The target is a pentatricopeptide repeat-containing protein from Rotaria magnacalcarata.

Target sequence: MPTKVLDLYDKMEIEPNAATLSILFSASAQIRNDRAKTIGKRLLGKMINYDQKNIAVFNSAIHMLMRFLDVKGAEDVFDLIKEKDIYSYGAMIKGYNDNGKYEKALNLYENMNVKPDAIIYELIFNSCAQLSNNRAKIIEQLRYFPREFQ

Starting nanobody, numbered sequentially along the chain: QVQLVESGGSLVQPGGSLRLSCAASGRTSGLKVMGWFRQAPGKEREFVAAIILRLDVTNYADSAKGRFTLSRDNTKNTVYLQMNSLKPDDTAVYYCAAAERVGGYRDVNGDFYWGQGTQVTVSS

Co-folded model of the target and the binder:
């Protein structure tokens, strides 16, 4: 029960570990009401306890912020990550798509510094499918690059 | 380099309030976190509060929760610590600290830029 997870956190006397914090971000994202947004955004302050070793915490925060329609906040968290991983890019690209920011999804894909996997290509195909015919050339180019996944 | 200048430390009575400020100057574009530590006589420097600048979100030590509020002025690279309901135990030199990383900020031995400190004294 996502609401019970948030209520339990309010009563905790100890700091959440990385796994617990990620669960709290996920619960906040599922509820999405004004209280969950307030709690979830306050929880972002707990990220000062974590660094590159705990990148999943930052990726979970990106997911939550995108579910809150807070694209700018998600971009700010993404920029805090020194070395992005495939899951960081996946969370951002999926979040851009879910928020209708398809051009931003493509721009991020074009500037990735890690090798895309099949999930990234699927997300980018979805981004291109939502765009006008002006972007149809990009869709054709993507079909040729991921041959090893077909 | 980054320079941090604190101000606002003073003598106050128990229950009183103070507002500390810390202005950052120099090469500030890489700063990710700013905040406050304090050091009481005979004690180790301890974390008080921090703000993740881009996200405008805060984290507080247990001793500060509910009494202290950290805020910022985006246009001046300045953070403020509003301290209410001050107690004699809050007497300390308060240090502004800034970091170019998010993680490890609560560790006093981290790689920080430090201010010179401002004295807060709470006594009857």
């Amino acid at each position: 029960m996502p609401t019970k997870v948030l209520d339990l956190y309010d009563k905790m006397e100890i700091e959440p570990n990385a796994a617990t914090l990620s669960i709290l971000f996920s619960a906040s994202a599922q509820i999405r009401n004004d209280r969950a947004k307030t709690i979830g955004k306050r929880l972002l302050g707990k990220m000062i306890n974590y660094d590159q070793k705990n990148i999943a915490v930052f990726n979970s925060a990106i997911h939550m912020l995108m579910r809150f329609l807070d694209v700018k906040g998600a971009e700010d968290v993404f920029d805090l990550i020194k070395e992005k991983d495939i899951y960081s890019y996946g969370a951002m690209i999926k979040g851009y798509n879910d928020n209708g920011k398809y051009e931003k999804a493509l721009n991020l894909y074009e500037n990735m510094n890690v090798k895309p996997d099949a999930i990234i290509y699927e997300l980018i195909f979805n981004s291109c499918a939502q765009l006008s015919n002006n972007r149809a050339k990009i869709i054709e180019q993507l079909r040729y690059f991921p041959r090893e996944f077909q | 380099q980054v320079q941090l200048v604190e101000s606002g430390g003073s003598l106050v009575q128990p229950g009183g309030s103070l507002r500390l400020s810390c202005a950052a100057s120099g090469r500030t574009s890489g700063l990710k976190v700013m905040g406050w530590f304090r050091q009481a006589p005979g004690k180790e420097r301890e974390f008080v509060a921090a703000i993740i600048l881009r996200l405008d979100v805060t984290n507080y030590a247990d001793s500060a929760k509910g009494r202290f509020t950290l805020s910022r002025d985006n246009t001046k690279n300045t953070v403020y610590l509003q301290m209410n309901s001050l107690k004699p135990d809050d007497t300390a030199v308060y240090y502004c600290a800034a970091a170019e990383r998010v993680g490890g900020y609560r560790d006093v031995n981290g790689d920080f830029y430090w201010g010179q400190g401002t004295q807060v004294t709470v006594s009857s």

All structures and binding outcomes here are computational predictions, and none has been measured.

The first mutant combines p.Asn59Gly in CDR2 with p.Arg106Asp in CDR3. Asn59 rests against target Ile48, while Arg106 just grazes target Asn49. Predicted affinity is far lower than for the starting design, which remains the incumbent. The mutant has no reliable docked position, so its contacts cannot be read. Removing a side chain beside Ile48 and reversing a charge near Asn49 could each be costly.

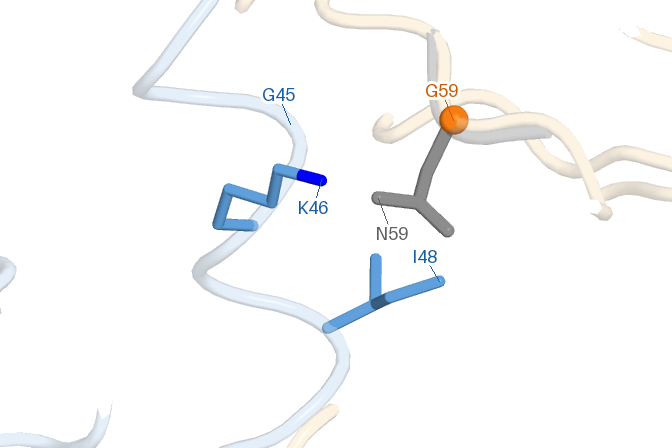
The p.Asn59Gly edit, overlaid on the earlier pose near target Gly45, Lys46 and Ile48, with the old side chain gray, the new one orange and target residues blue. Here and below, any dashes link polar atoms that lie close in one sampled model; the text goes by what most predictions agree on, which may be fewer bonds.

Next come p.Arg54Pro, p.Leu55Pro and p.Thr58Ser, all in CDR2. Arg54 forms salt bridges with target Asp76 and Asp79, Leu55 lies against target Asp76, Val77 and Leu80, and Thr58 brushes target Gly45. This mutant underperforms badly in silico and is dropped. No convincing complex emerges, plausibly because consecutive prolines constrain the loop while removing both a charge partner and a hydrophobic contact.

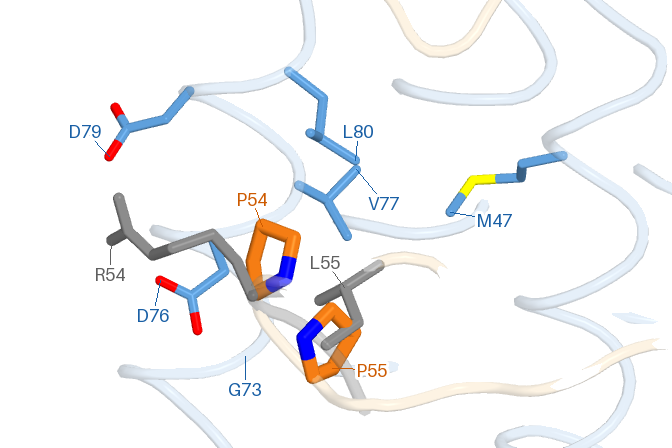
The p.Leu55Pro and p.Arg54Pro edits, overlaid on the earlier pose near target Asp76, Val77, Asp79 and Leu80.

Another mutant pairs p.Lys32Glu in CDR1 with p.Ile52Gly and p.Val57Met in CDR2. Lys32 touches target Leu80, Ile52 covers target Met47 and Leu80, and Val57 sits against target Leu44 and Gly45. The result is a large predicted loss, and the binder cannot be placed with confidence. Glycine probably leaves a hole over the hydrophobic patch, although the charge reversal or the longer methionine may matter as much.

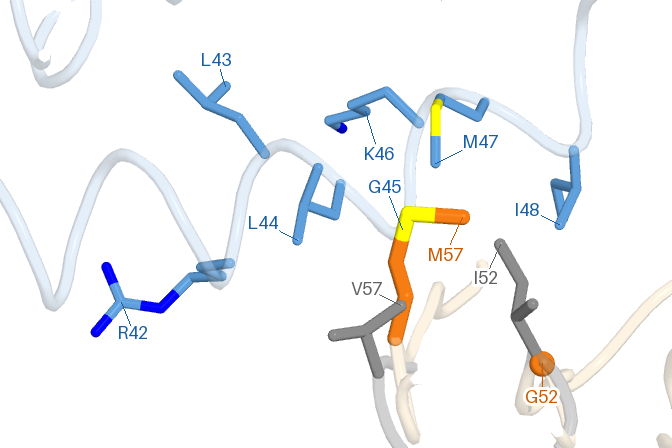
The p.Val57Met and p.Ile52Gly edits, overlaid on the earlier pose near target Leu44, Gly45 and Met47.

With p.Arg54Leu and p.Thr58Val, the residues replaced are the arginine that pairs with target Asp76 and Asp79 and the threonine at the edge of target Gly45. The edits are predicted to weaken binding, and the incumbent stays. Leu54 contacts target Asp76 and Leu80 but cannot form salt bridges, while Val58 skims Gly45 much as threonine does. The likeliest reading is that hydrophobic contact does not make up for the lost charge pairing.

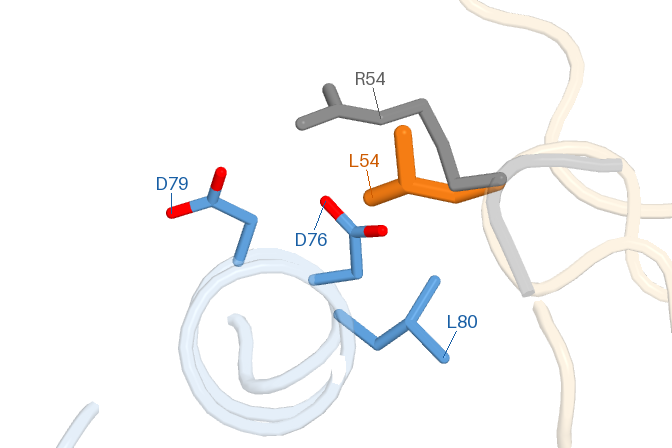
The p.Arg54Leu edit with target Asp76, Asp79 and Leu80.

The following mutant carries p.Ala50Leu and p.Thr58Asn in CDR2 and p.Val102Met in CDR3. Ala50 hardly reaches target Ile48, Thr58 grazes target Gly45, and Val102 lies against target Ile48 and Leu80. Predicted affinity is essentially unchanged, so the edits are not kept. Leu50 now meets Ile48 properly, Met102 adds target Met47 and Phe58 to its neighbours, and Asn58 remains peripheral. Binder Asn59 and Gly103 gain hydrogen bonds to the backbone of target Gly45 and Ile48, respectively, but binder Arg101 comes close to target Lys82. That repulsion may offset the additions; in any case, more contact does not guarantee a better design.

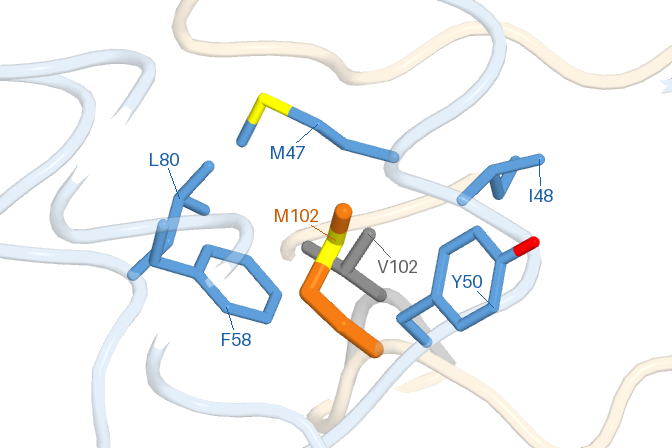
The p.Val102Met edit with target Met47, Ile48, Phe58 and Leu80.

The edits p.Gly30Ser in CDR1 and p.Arg101Asn in CDR3 replace residues with no consistent target contact in the incumbent. This mutant outperforms the starting design in silico and becomes the incumbent. Ser30 still has no regular partner, and Asn101 lightly touches target Lys82. Binder Leu55 gains contact with target Gly73, while binder Val102 trades target Ile48 for Phe58. Removing a positive charge near Lys82 may help, as may restraining CDR1 with serine, but neither edit is tested alone.

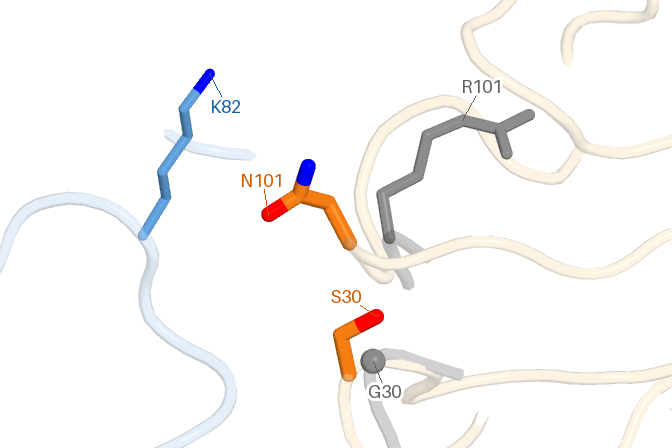
The p.Arg101Asn and p.Gly30Ser edits with target Lys82.

On this background, p.Ala50Trp and p.Ile52His change the alanine bordering target Ile48 and the isoleucine over target Met47 and Leu80. Predicted binding is much weaker, and both are discarded. There is no dependable model of the complex. Position 50 has accommodated leucine, but tryptophan may be too large, and polar histidine is probably a poor match for the greasy patch.

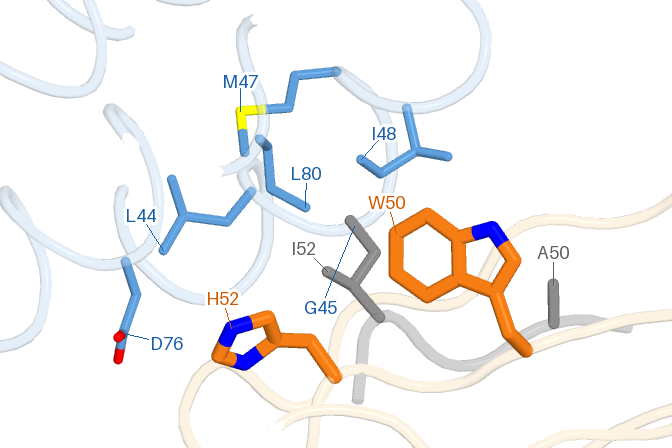
The p.Ile52His and p.Ala50Trp edits with target Met47, Ile48 and Leu80.

Then come p.Val57Leu and p.Tyr105Arg. Val57 abuts target Leu44 and Gly45, and Tyr105, in CDR3, leans on target Ile48. The mutant falls far below the incumbent in silico, with no well-defined binding mode. Arginine replaces an aromatic surface with a charge beside Ile48, and leucine, like methionine earlier, may be too long for a close approach to the target helix.

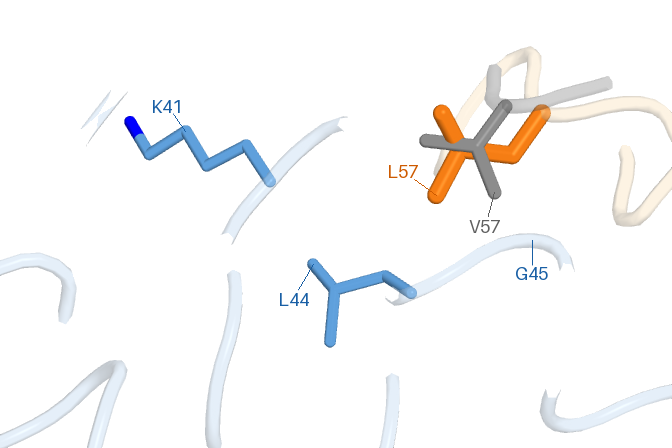
The p.Val57Leu edit with target Lys41, Leu44 and Gly45.

The next combination is p.Arg54His, p.Gly103Val and p.Arg106Lys. Arg54 bridges target Asp76 and Asp79, despite the nearby positive charge of target Lys72. In CDR3, Gly103 makes a main-chain hydrogen bond with target Tyr50, and Arg106 now hydrogen-bonds to target Asn49. A large predicted loss leaves the incumbent in place, and the mutant's docking is uncertain. Histidine is shorter than arginine and mostly uncharged, valine may disturb the backbone pairing, and lysine need not reproduce arginine's hydrogen bond.

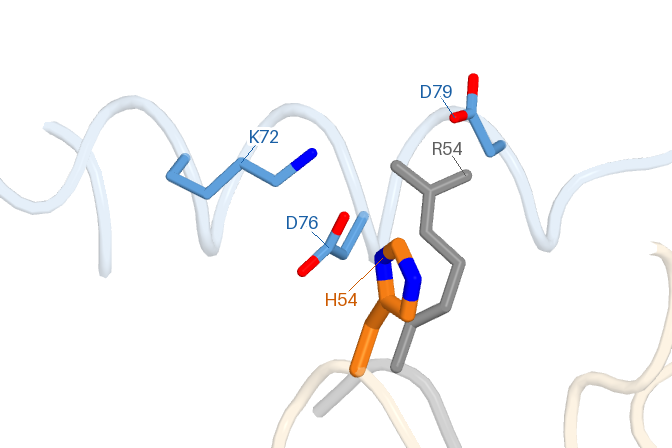
The p.Arg54His edit with target Lys72, Asp76 and Asp79.

In CDR2, p.Ile52Leu and p.Thr58Pro replace the isoleucine against target Met47 and Leu80 and the threonine skimming target Gly45. Predicted affinity is higher, and this mutant takes over as the incumbent. Leu52 contacts target Ile48 instead, while Pro58 stays at the margin of Gly45. Leucine keeps the aliphatic character that glycine and histidine lack and may fit the patch better; proline may steady the backbone. Their contributions cannot be separated.

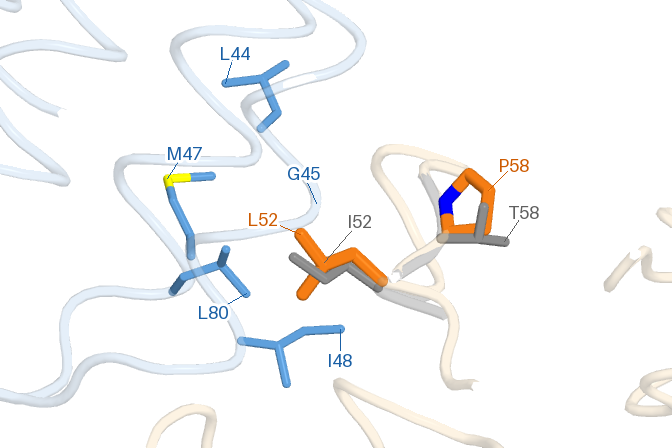
The p.Ile52Leu and p.Thr58Pro edits with target Gly45, Met47, Ile48 and Leu80.

To this design are added p.Val57Asp, p.Asn59Thr and p.Gly103Tyr. Val57 contacts target Arg42, Leu44 and Gly45, Asn59 lies against target Gly45 and Ile48, and Gly103 bonds backbone to backbone with target Ile48 and Tyr50. The set is predicted to weaken binding severely and is dropped. No trustworthy complex is modelled. Even with Arg42 nearby, partly burying an aspartate is probably expensive, and tyrosine may crowd the close main-chain approach that glycine allows.

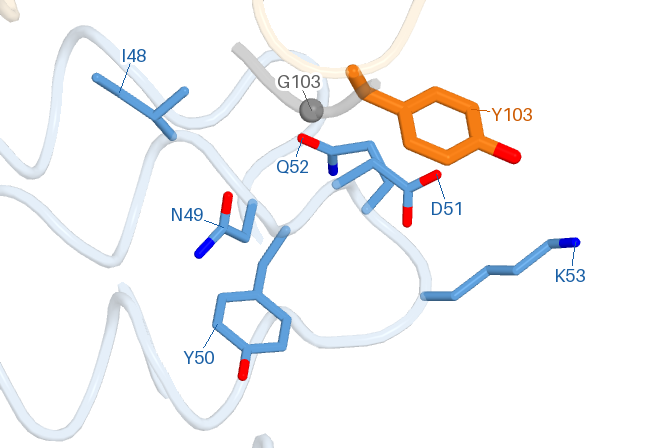
The p.Gly103Tyr edit, overlaid on the earlier pose near target Ile48, Asn49 and Tyr50.

The edits p.Leu52Tyr, p.Arg54Tyr and p.Arg106His put rings in place of the side chains that meet target Ile48, the Asp76 and Asp79 pair, and Asn49, respectively. Predicted affinity drops sharply, so the incumbent is unchanged. The binder's placement is again unresolved. Tyr54 cannot supply the salt bridges and Tyr52 may overfill its site, though the histidine could also contribute.

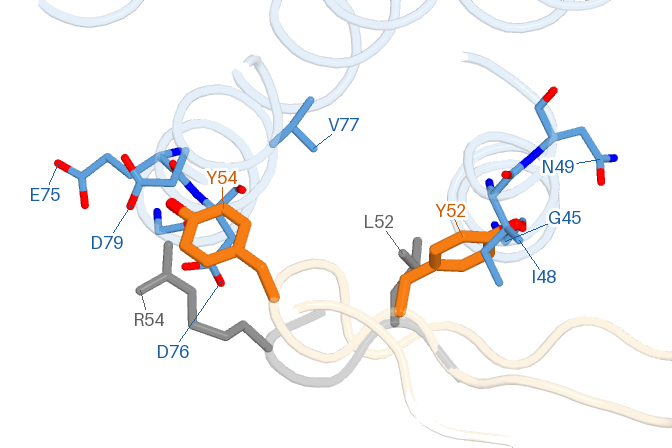
The p.Arg54Tyr and p.Leu52Tyr edits, overlaid on the earlier pose near target Ile48, Asp76 and Asp79.

Within CDR3, p.Gly104Phe, p.Asp107Ser and p.Val108Pro are tried together. Gly104 only grazes target Ile48 in the incumbent, and Asp107 and Val108 have no persistent target partner. The outcome is a predicted gain, and all three edits pass into the new incumbent. Phe104 still touches Ile48 only lightly, and Ser107 and Pro108 remain out of steady contact, so these contacts do not explain the result. Replacing a glycine and introducing a proline might favor the loop's bound shape.

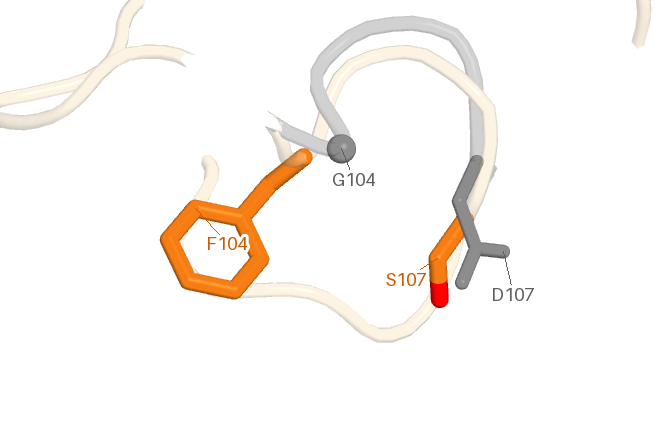
The p.Gly104Phe and p.Asp107Ser edits, with no target residue close enough to be drawn.

Back in CDR2, p.Arg54Tyr and p.Asn59Tyr replace the arginine paired with target Asp76 and Asp79 and the asparagine against target Gly45 and Ile48. The mutant underperforms heavily in silico and is set aside. Tyr54 keeps contact with Asp76, but the salt bridges are gone. Tyr59 hydrogen-bonds to target Glu15 and Asn49 and lies along target Gly45, Lys46 and Asn49, yet both it and binder framework residue Phe47 lose contact with Ile48. The new polar interactions apparently cannot repay these losses.

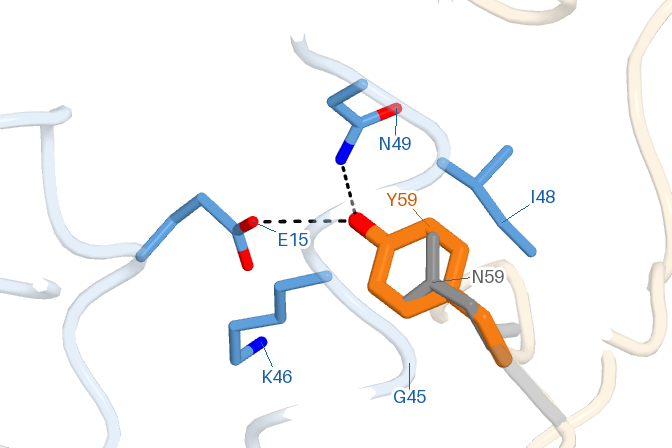
The p.Asn59Tyr edit with target Glu15, Gly45, Lys46, Ile48 and Asn49.

A further mutant carries p.Arg54Ser, p.Val102Pro and the reversion p.Ser107Asp. Arg54 holds target Asp76 and Asp79, Val102 now spans target Ile48, Phe58 and Leu80, and Ser107 has no regular partner. Predicted affinity is far lower, and the incumbent stands. Ser54 touches Asp76 without a salt bridge, and Asp107 makes no steady contact. Pro102 retains Phe58 and Leu80 but loses Ile48, as do binder Phe47 and Asn59. Lost charge pairing together with a less covered Ile48 is the likely explanation.

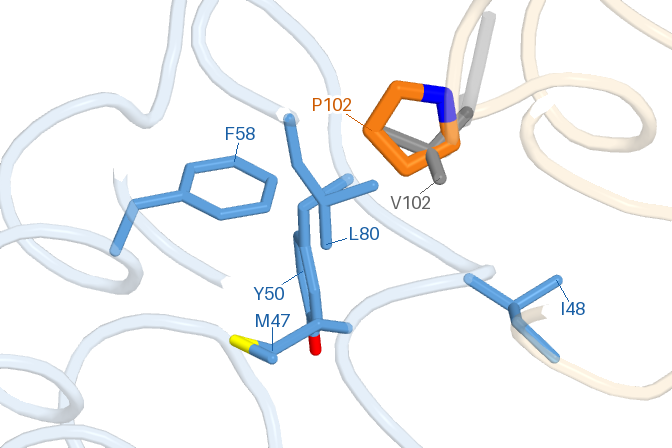
The p.Val102Pro edit with target Ile48, Phe58 and Leu80.

The best design overall is thus the incumbent carrying p.Gly30Ser, p.Ile52Leu, p.Thr58Pro, p.Arg101Asn, p.Gly104Phe, p.Asp107Ser and p.Val108Pro. It far outperforms the starting nanobody in silico, and its interface is modelled with confidence.

Final sequence: QVQLVESGGSLVQPGGSLRLSCAASGRTSSLKVMGWFRQAPGKEREFVAAILLRLDVPNYADSAKGRFTLSRDNTKNTVYLQMNSLKPDDTAVYYCAAAENVGFYRSPNGDFYWGQGTQVTVSS

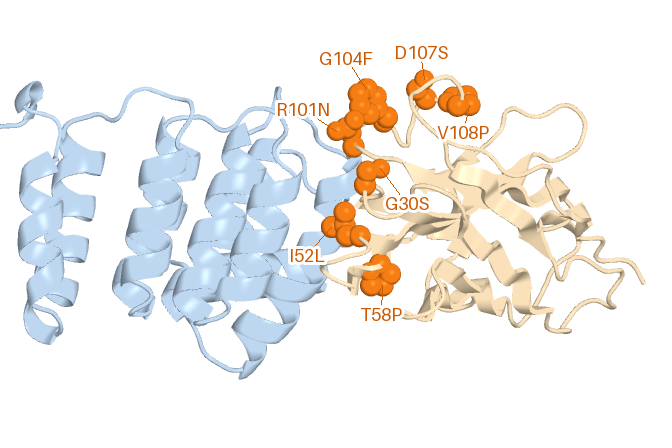
The whole final complex, with the target pale blue, the binder pale orange and side chains that differ from the start as orange spheres.

The predictions favor a binder that surrounds target Ile48 and covers neighbouring Phe58 and Leu80. Binder Val33, Phe47, Leu52, Asn59, Val102 and Tyr105 gather around Ile48; Val102 also reaches Phe58, and shares Leu80 with Lys32 and Leu52. Medium aliphatic side chains appear to suit binder positions 52 and 102. Binder Leu55 and compact Val57 lie against the target helices, near Val77 and Leu44 respectively, and framework Lys65 pairs with target Glu15.

The models also favor arginine at binder position 54, opposite target Asp76 and Asp79, and glycine at 103, for backbone pairing with target Ile48 and Tyr50. Every mutant replacing either underperforms in silico, as does every one replacing Val57, Asn59 or Arg106, though always alongside other edits. The predictions argue against losing those salt bridges, uncovering Ile48, or putting glycine or bulky rings at position 52. The predicted gains come instead from sets of edits mostly at the rim of the interface or beyond it, with at most a conservative change in its core.